Antibody designs against the bacterial sulfur carrier protein ThiS

Target, ThiS, whose residues are written without a prefix: MIRVNDKFTVRWRPGMTIRDLLNELKFTFPRLVIAVNGEVIPRDDWETYELQDGDEVKVIHMTAGG

Starting antibody Fv, with heavy (H:) and light (L:) chains each numbered sequentially: VH: QVQLVQSGAEVKKPGSSVKVSCKASGGTSNIPAISWVRQAPGQGLEWMGWINSLVGYINYAQKFQGRVIITADESSNTAYMELNSLKSEDTAVYYCAKLPEAYSSSSSSDPDSDYDIWGQGTMVTVSS VL: DIVLTQTPLSLPVSLGDQASISCRSSQSVEIKPGLNVLHWYLQKPGQSPKLLIYKASNRASGVPDRFSGSGSGTDFTLKISRVEAEDLGVYFCSQHDFRYPMTFGAGTKLELK

Predicted starting complex, target first:
């Protein structure tokens, strides 16, 4: 299970990427910051970063003005 | 130059608590990710945990879980580490540090992440 | 936890010698192709540790080119081509694959014969 924003969980599967997680959660915001276990993962790595079972993910939507 | 300045040395009795401060000053002075590392006399380095206040994440080494509390006060650019139920084996120098990030920004407007900053260390002596 | 094993634990040298220190991790610290979260620090007596090499092979700012790091995955090496007096102290490897707790090697004391 992946814990997201301390609120809900998503089923983990081998090979599940950050992009896969965002697709399941239907997060399409243009200015997201994603951290896995406290480490910010750049957008360029979302397609290849494979999540592990038990990971804690923070999805932060950056609003206008930064 | 950003610096991490820690609170002064402390002498404590077994069973008491200590709270060490770590203030970021100079430069931009906003360092959201701070690790705490201790070193007993003549021993190696031991990671205690870290806080990344930018993303609201705190993690503790299992050895210290339940005894350590790591916090940050963004308004004062200060991180804190509190260690409870002190024992003589907790006698050590306690460091706060900004350490290299696993994923670095390649942006020229944010040239950090590939360096370290260590506080000067805080000696905590626990004696009966 | 990822265990880092350093060898040797003590390395006596003469000034001008080449020195080589090994760090072996219990599992790969290569978190993506070409990115190894293995770092080297020097701690001189009475001082805080100071970064020498980050991400296996990159010299930190101000570190002389006589220091070099190599390796990937589980096996890493720090080399000093010509030891100078200012290089004496204790060398630590570290890793922070943030999926796991950060860990340090036990240290290698570089000292005069």
């Amino acid at each position: 299970m992946i814990r997201v924003n301390d609120k809900f969980t998503v089923r983990w599967r081998p090979g599940m990427t950050i992009r896969d997680l965002l697709n399941e959660l239907k997060f399409t915001f243009p200015r997201l910051v994603i951290a896995v276990n406290g480490e910010v993962i750049p957008r360029d790595d979302w397609e290849t970063y494979e999540l592990q079972d038990g990971d804690e993910v923070k999805v932060i939507h950056m609003t206008a003005g930064g | 130059q950003v610096q991490l300045v820690q609170s002064g040395a402390e002498v404590k009795k077994p069973g008491s608590s200590v709270k060490v401060s770590c203030k970021a000053s100079g430069g931009t002075s906003n360092i959201p990710a701070i690790s705490w590392v201790r070193q007993a006399p003549g021993q190696g380095l031991e990671w205690m945990g870290w806080i990344n206040s930018l993303v609201g994440y705190i993690n503790y080494a299992q050895k210290f879980q339940g005894r350590v509390i790591i916090t940050a006060d963004e308004s004062s650019n200060t991180a804190y580490m509190e260690l409870n139920s002190l024992k003589s084996e907790d006698t050590a120098v306690y460091y706060c540090a900004k350490l290299p990030e696993a994923y670095s920004s390649s942006s020229s407007s944010d040239p950090d992440s590939d360096y370290d900053i260590w506080g000067q260390g805080t000696m905590v002596t626990v004696s009966s | 936890d990822i265990v880092l094993t350093q060898t040797p634990l003590s390395l006596p040298v003469s000034l001008g010698d080449q020195a080589s220190i090994s760090c072996r991790s219990s599992q790969s610290v290569e978190i993506k192709p070409g990115l190894n979260v293995l770092h080297w620090y020097l701690q001189k007596p009475g001082q805080s540790p100071k970064l020498l090499i980050y991400k296996a092979s990159n010299r930190a700012s101000g570190v002389p080119d006589r220091f070099s790091g190599s390796g990937s995955g589980t096996d890493f090496t720090l080399k000093i081509s010509r030891v100078e007096a200012e290089d004496l102290g204790v060398y630590f490897c570290s890793q922070h694959d943030f999926r796991y707790p950060m860990t340090f090697g036990a240290g290698t004391k570089l000292e005069l014969k």

Every structure and every effect on binding described here comes from computation, not from an experiment.

Problem: Say we engineer L:Arg99→Val into the starting design. Is the prediction a gain, a loss, or no real change in binding?

Solution: A predicted loss. L:Arg99, in CDR-L3, lies against Gln52 in a target loop. With valine, the model cannot place the antibody reliably, so there are no new contacts to compare. A short, nonpolar side chain may lack the reach and chemistry for this polar patch. The starting design stays.

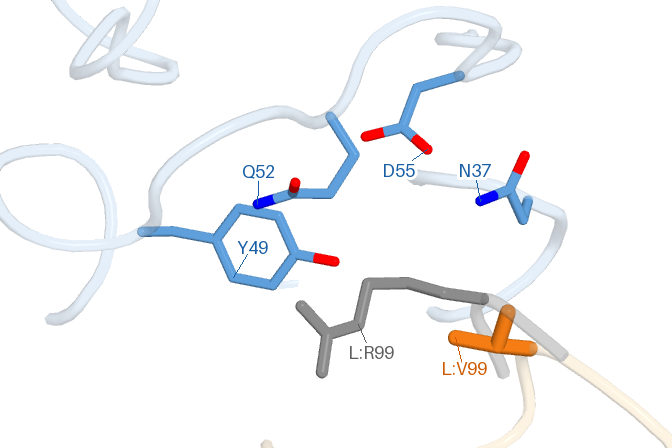
L:Arg99→Val near target Asn37, Tyr49, Gln52 and Asp55, with the old side chain gray, the new one orange and target residues blue. Only one of the repeated predictions is pictured each time, with dashes for its possible hydrogen bonds; the text counts only contacts that most of the models share.

Problem: True or false: H:Gly56→Asp + L:Phe98→Met is predicted to strengthen binding.

Solution: True, modelled binding improves. In CDR-H2, H:Gly56 only grazes Lys58 on a target strand, whereas the aspartate makes a backbone hydrogen bond with it and brings a negative charge near the lysine. In CDR-L3, L:Phe98 rests on Val36, Glu39, Ile41 and Tyr49, while methionine keeps only Glu39. Packing also slips between H:Ala102 and Glu39 and between H:Tyr103 and Pro42. The new bond may outweigh these losses, but neither substitution is tested alone. Both are carried forward.

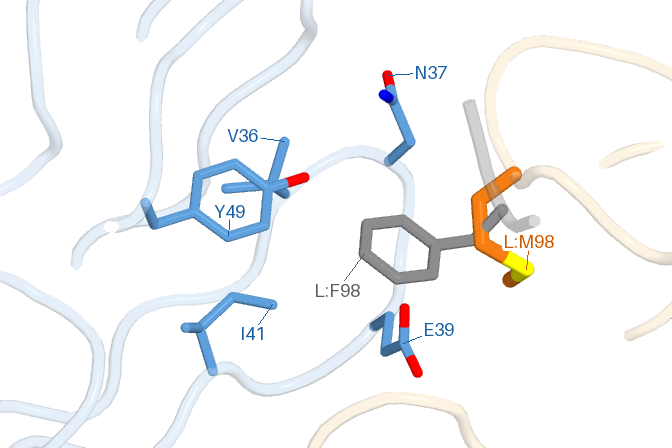
L:Phe98→Met among target Val36, Asn37, Glu39, Ile41 and Tyr49.

Problem: Should I expect H:Tyr57→Ala + L:Arg99→Lys to leave binding intact, or change it?

Solution: Expect a large change for the worse. H:Tyr57, in CDR-H2, covers the target loop at Asn37 and Gly38, and L:Arg99 meets Gln52. The variant has no dependable binding position. Lysine preserves the charge while alanine removes a whole ring, which makes the tyrosine the likelier cause, though this pair cannot settle it. Neither substitution is kept.

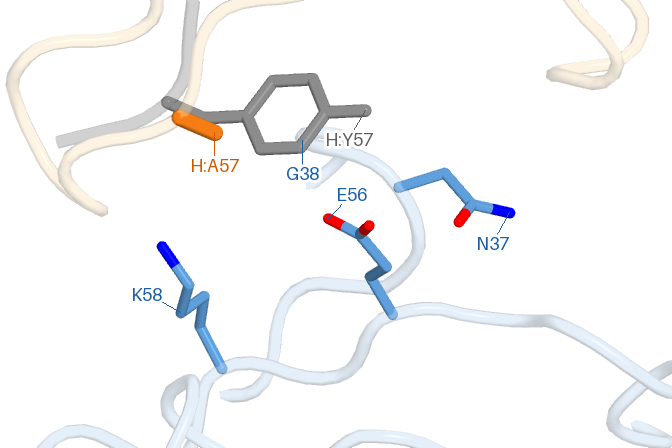
H:Tyr57→Ala beside target Asn37, Gly38, Glu56 and Lys58.

Problem: If H:Trp50→Thr + H:Ser106→Phe were made, would you predict a stronger or weaker binder?

Solution: Much weaker, by prediction, with no trustworthy model of the complex. H:Trp50, in CDR-H2, sits against Gly38, while H:Ser106, in CDR-H3, has no consistent target contact. Glycine leaves its backbone exposed for a flat ring to cover, which threonine cannot mimic. The bulky phenylalanine could also disturb CDR-H3, so the cause is unresolved. Both are dropped.

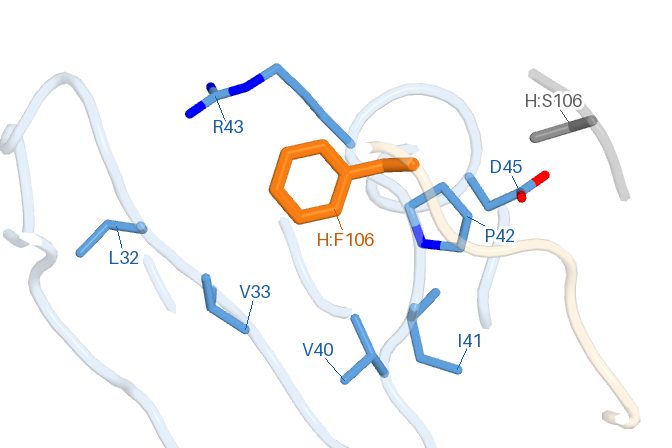
H:Ser106→Phe, with the variant overlaid on the earlier design's pose, near target Val40, Ile41, Pro42, Arg43 and Asp45.

Problem: Tell me whether the H:Glu101→Lys variant is predicted to gain or lose affinity.

Solution: It gains predicted affinity. The glutamate in CDR-H3 sits at the edge of contact with the target's Glu39, placing two negative charges close together. Lysine settles against Glu39, plausibly turning repulsion into attraction, although no salt bridge is seen. In CDR-L1, L:Lys32 also picks up packing with Tyr49 and a hydrogen bond to the Glu50 backbone. This becomes the best design so far.

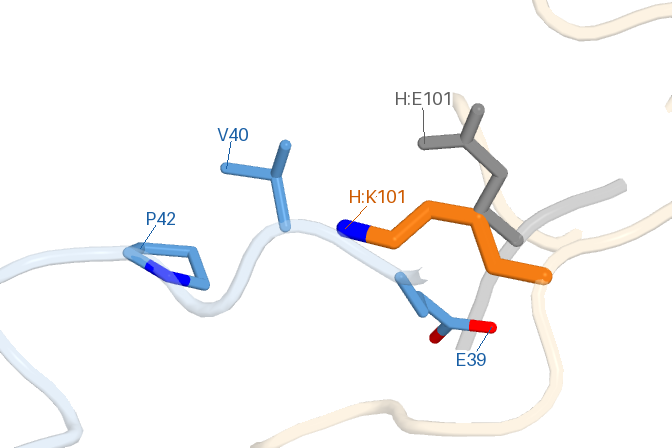
H:Glu101→Lys next to target Glu39, Val40 and Pro42.

Problem: Quick check on H:Pro32→Asn + H:Ser109→Asp: predicted gain, loss, or wash?

Solution: A wash in the model. Neither position, in CDR-H1 and CDR-H3 respectively, holds a lasting contact before or after, which probably explains the tolerance. H:Val55 trades Gly38 for Lys58, and H:Lys101 loses its packing on Glu39, to no net effect. The best design so far is unchanged.

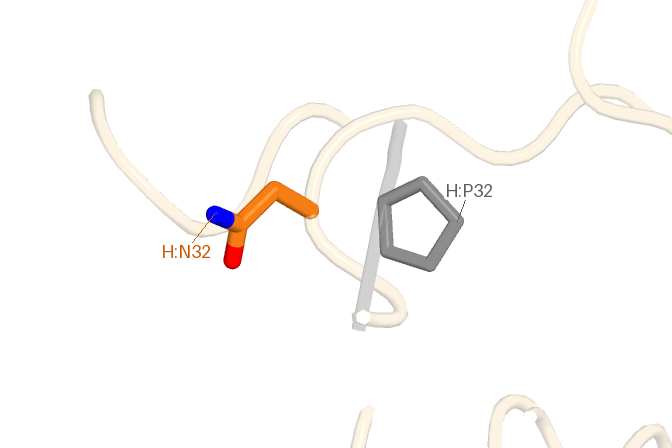
H:Pro32→Asn, with the old binder overlaid on the new pose and no target residue near enough to draw.

Problem: Say we introduce H:Leu54→Phe + L:Met98→Phe. Is the prediction a gain, a loss, or no real change?

Solution: A predicted loss. In CDR-H2, H:Leu54 skims Val40 and Ile60; phenylalanine extends to Val33 and Met62 too, but touches all of them only lightly. L:Met98, now just brushing Asn37 and Glu39, gives way to a ring that packs against Glu39, Ile41 and Tyr49. Elsewhere, gains include an L:Lys32 salt bridge with Asp45 and an H:Val55 backbone hydrogen bond with Lys58, while losses include the hydrogen bond H:Tyr57 had formed with Glu56 and the H:Lys101 packing on Glu39. These mixed changes do not clearly explain the result. The pair is set aside.

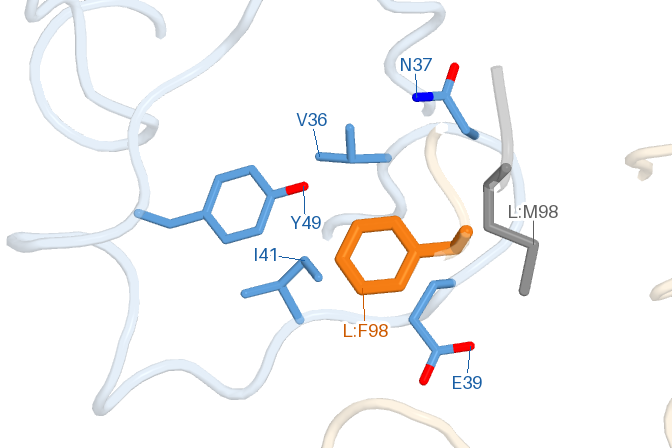
L:Met98→Phe among target Val36, Asn37, Glu39, Ile41 and Tyr49.

Problem: True or false: H:Tyr57→Ala alone is predicted to strengthen binding.

Solution: False; modelled binding gets much weaker. The tyrosine lies across Asn37, Gly38 and Glu56 and hydrogen-bonds to Glu56. Alanine can supply neither the broad surface nor the hydroxyl, and the model finds no convincing placement. This substitution is enough by itself to cause a large drop, so tyrosine stays.

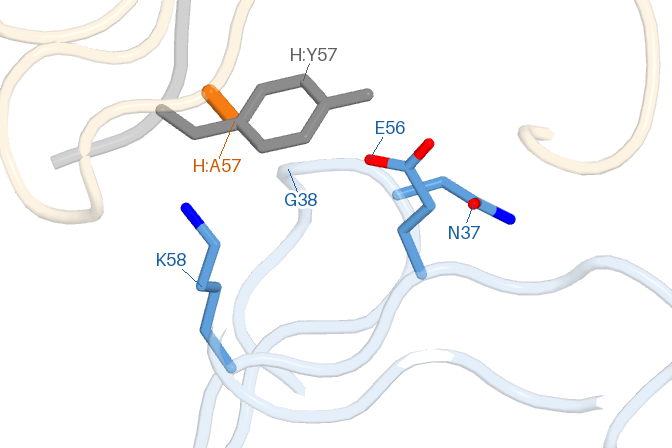
H:Tyr57→Ala beside target Asn37, Gly38, Glu56 and Lys58.

Problem: Should I expect L:Arg99→Thr to leave binding intact, or change it?

Solution: Expect a change for the worse. Arginine here lightly touches Asn37, Gln52 and Asp55, and threonine no longer reaches Gln52. L:Met98 gains a backbone hydrogen bond with Asn37, but L:Lys32 lets go of Tyr49 and Glu50. Since polar threonine and nonpolar valine both do worse, length or positive charge near Asp55 probably matters. Arginine is retained.

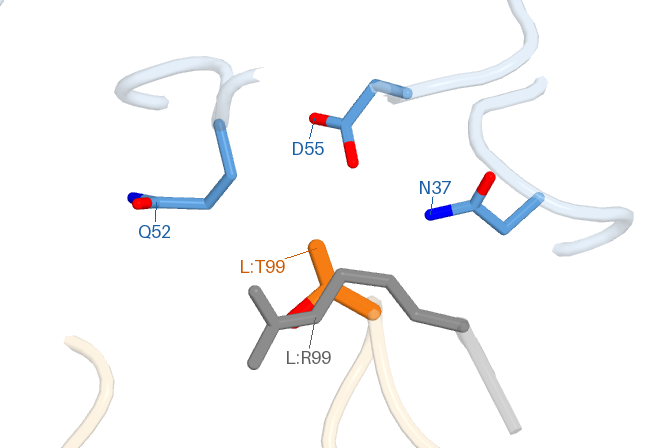
L:Arg99→Thr near target Asn37, Gln52 and Asp55.

Problem: If H:Leu54→Ser + H:Tyr57→Leu were made, would you predict a stronger or weaker binder?

Solution: Much weaker in the model. Serine at H:54 loses the light touch on Val40 and only grazes Ile60. Leucine at H:57 gives up Glu56 and scarcely meets Asn37 and Gly38. The antibody shifts, and H:Asp56 loses its backbone bond with Lys58. Shrinking both side chains seems to loosen CDR-H2, though their separate shares are unknown. Neither is kept.

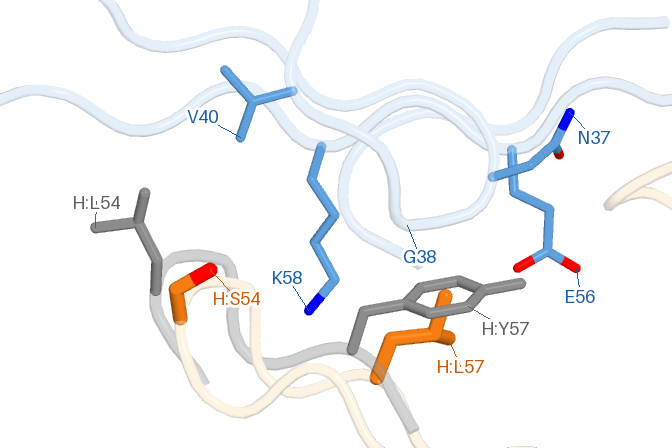
H:Tyr57→Leu + H:Leu54→Ser near target Asn37, Gly38, Val40, Glu56 and Lys58.

Problem: Tell me whether the L:Asp97→Asn variant is predicted to gain or lose affinity.

Solution: Neither; predicted affinity is about the same. This CDR-L3 position has no regular target contact with either side chain. L:Arg99 gains a salt bridge with Asp55, perhaps freed by the removal of a neighboring negative charge. Against that, H:Tyr57 loses its bond to Glu56, and L:Lys32 leaves Tyr49 and Glu50. The substitution is not carried forward.

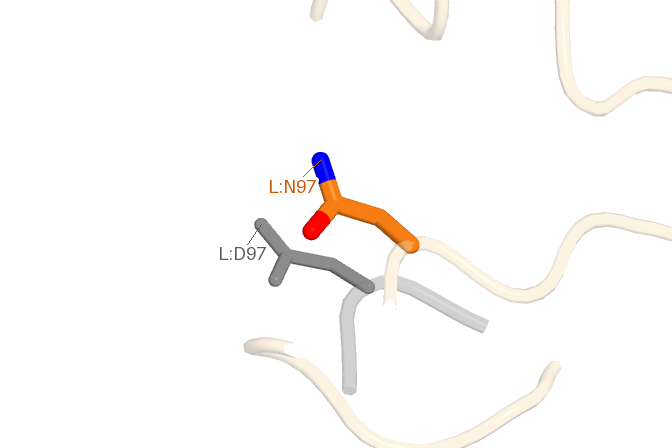
L:Asp97→Asn, with no target residue close enough to show.

Problem: Quick check on H:Asp56→Leu + H:Tyr57→Ala + H:Tyr103→Phe + L:Arg99→Glu: predicted gain, loss, or wash?

Solution: A large predicted loss, with no reliable bound arrangement. The original residues all meet the target: H:Asp56 at Lys58, H:Tyr57 around Gly38, and L:Arg99 loosely near Asp55, which could repel a glutamate. H:Tyr103, in CDR-H3, makes a backbone hydrogen bond with Glu39 and lies on Ile41, Asp45 and Tyr49. Because H:Tyr57→Ala is so damaging alone, the other substitutions cannot be judged. All are discarded.

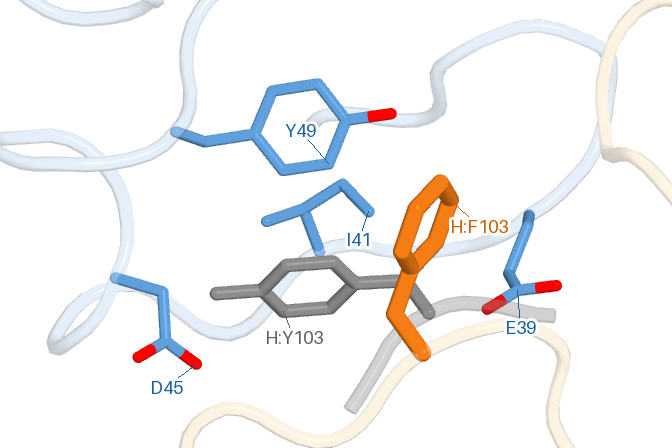
H:Tyr103→Phe, with the variant overlaid on the earlier design's pose, beside target Glu39, Ile41, Asp45 and Tyr49.

Problem: Say we make H:Val55→Gln + H:Tyr57→Leu. Is the prediction a gain, a loss, or no real change?

Solution: A large predicted loss, and the antibody's position becomes uncertain. H:Val55, in CDR-H2, nestles against Ala35, Gly38 and Ile60, a largely nonpolar patch that probably suits glutamine poorly. Leucine also removes the H:Tyr57 ring and its bond to Glu56, so either substitution could be responsible. Neither is adopted.

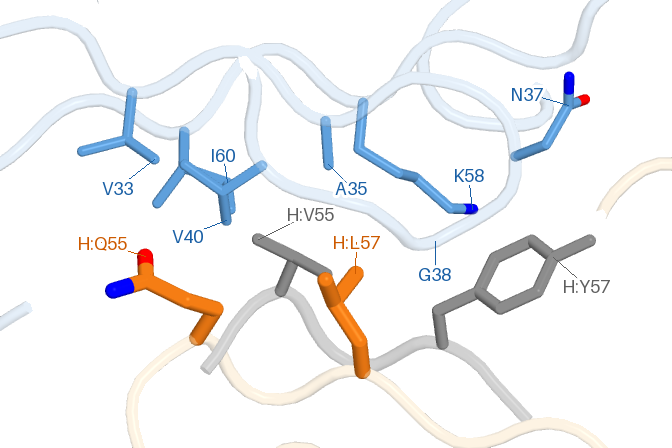
H:Tyr57→Leu + H:Val55→Gln near target Ala35, Asn37, Gly38, Lys58 and Ile60.

Problem: True or false: H:Tyr57→Met is predicted to strengthen binding.

Solution: False; computed binding is much weaker. Methionine keeps Asn37, Gly38 and Glu56 and adds Ala35, Val57 and Lys58, but loses the hydrogen bond to Glu56. The antibody moves: H:Trp50 and H:Val55 find new hydrogen bonds, while H:Lys101 slips off Glu39 and L:Lys32 off Tyr49 and Glu50. Touching more residues does not ensure a better fit. The rigid ring may set an orientation that a flexible chain cannot hold. Tyrosine remains.

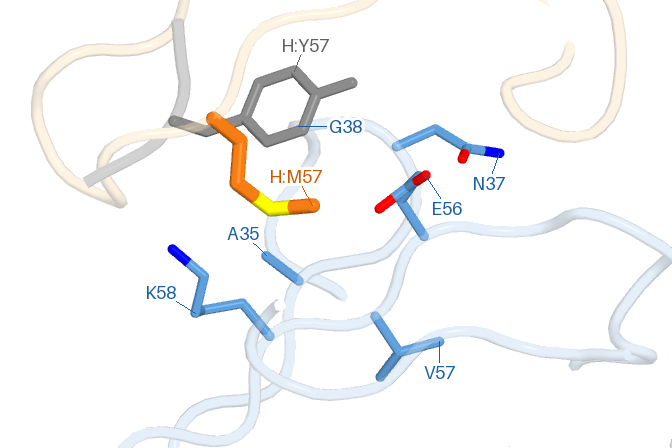
H:Tyr57→Met among target Ala35, Asn37, Gly38, Glu56, Val57 and Lys58.

Problem: Should I expect H:Leu54→Phe + H:Ser109→Asp + H:Asp114→Asn + L:Asp97→Asn to leave binding intact, or change it?

Solution: Expect a change for the better. Phenylalanine packs against Val40, which leucine only skimmed. H:109 and H:114, both in CDR-H3, and L:97 have no stable target contact before or after. H:Ala102 regains its packing on Glu39, and L:Met98 adds Val36 and a backbone hydrogen bond with Asn37, while H:Lys101 loses its packing on Glu39 and L:Lys32 leaves Tyr49 and Glu50. The ring is a tempting explanation, but it also appeared in a weaker design alongside L:Met98→Phe, so the credit belongs to the combination. All four are kept.

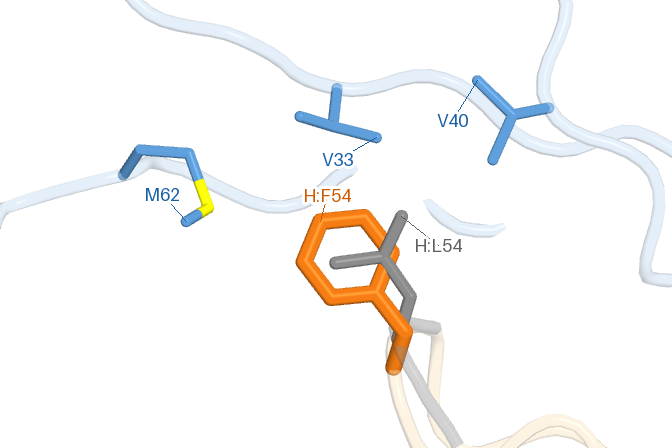
H:Leu54→Phe near target Val33, Val40 and Met62.

This last design is the best overall, predicted to bind far better than the start, with moderate confidence in its interface. It carries H:Leu54→Phe + H:Gly56→Asp + H:Glu101→Lys + H:Ser109→Asp + H:Asp114→Asn + L:Asp97→Asn + L:Phe98→Met.

Final sequence: VH: QVQLVQSGAEVKKPGSSVKVSCKASGGTSNIPAISWVRQAPGQGLEWMGWINSFVDYINYAQKFQGRVIITADESSNTAYMELNSLKSEDTAVYYCAKLPKAYSSSSSDDPDSNYDIWGQGTMVTVSS VL: DIVLTQTPLSLPVSLGDQASISCRSSQSVEIKPGLNVLHWYLQKPGQSPKLLIYKASNRASGVPDRFSGSGSGTDFTLKISRVEAEDLGVYFCSQHNMRYPMTFGAGTKLELK

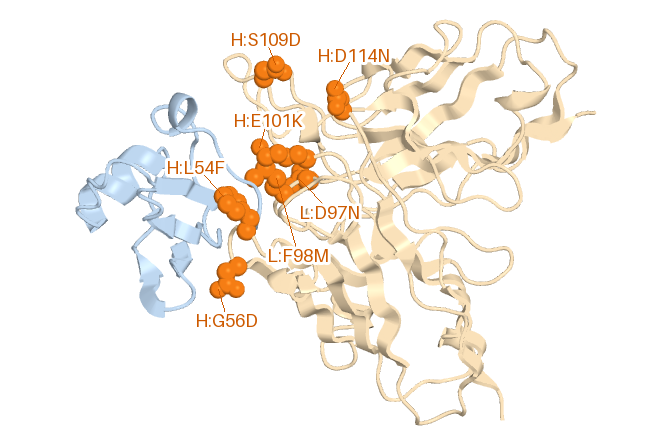
The whole final complex, with the target pale blue, the binder pale orange and side chains that differ from the start as orange spheres.

The predictions favor a binder that closes around the ThiS loop from Asn37 to Pro42. The clearest preference is tyrosine at H:57, covering Asn37, Gly38 and Glu56. Around it, the final model has H:Trp50 against Gly38, H:Asn52 bonded to that glycine's backbone, compact H:Val55 on Ala35 and Ile60, aromatic H:Phe54 on Val40, and H:Asp56 beside Lys58. H:Tyr103 spans Ile41, Pro42, Asp45 and Tyr49, and flexible L:Met98 meets Val36 and Glu39. None of these surrounding residues is tested alone.

Near the target's acidic residues, the predictions favor long, positive side chains. Lysine is preferred to glutamate at H:101, near Glu39, and ends up bonded to the Val40 backbone. L:Arg99 forms a salt bridge with Asp55 and hydrogen-bonds to Tyr49, while L:Lys32 pairs with Asp45, which H:Tyr103 and H:Ser105 also hydrogen-bond. The models argue against nonaromatic replacements at H:57, short side chains at L:99, and a negative charge at H:101.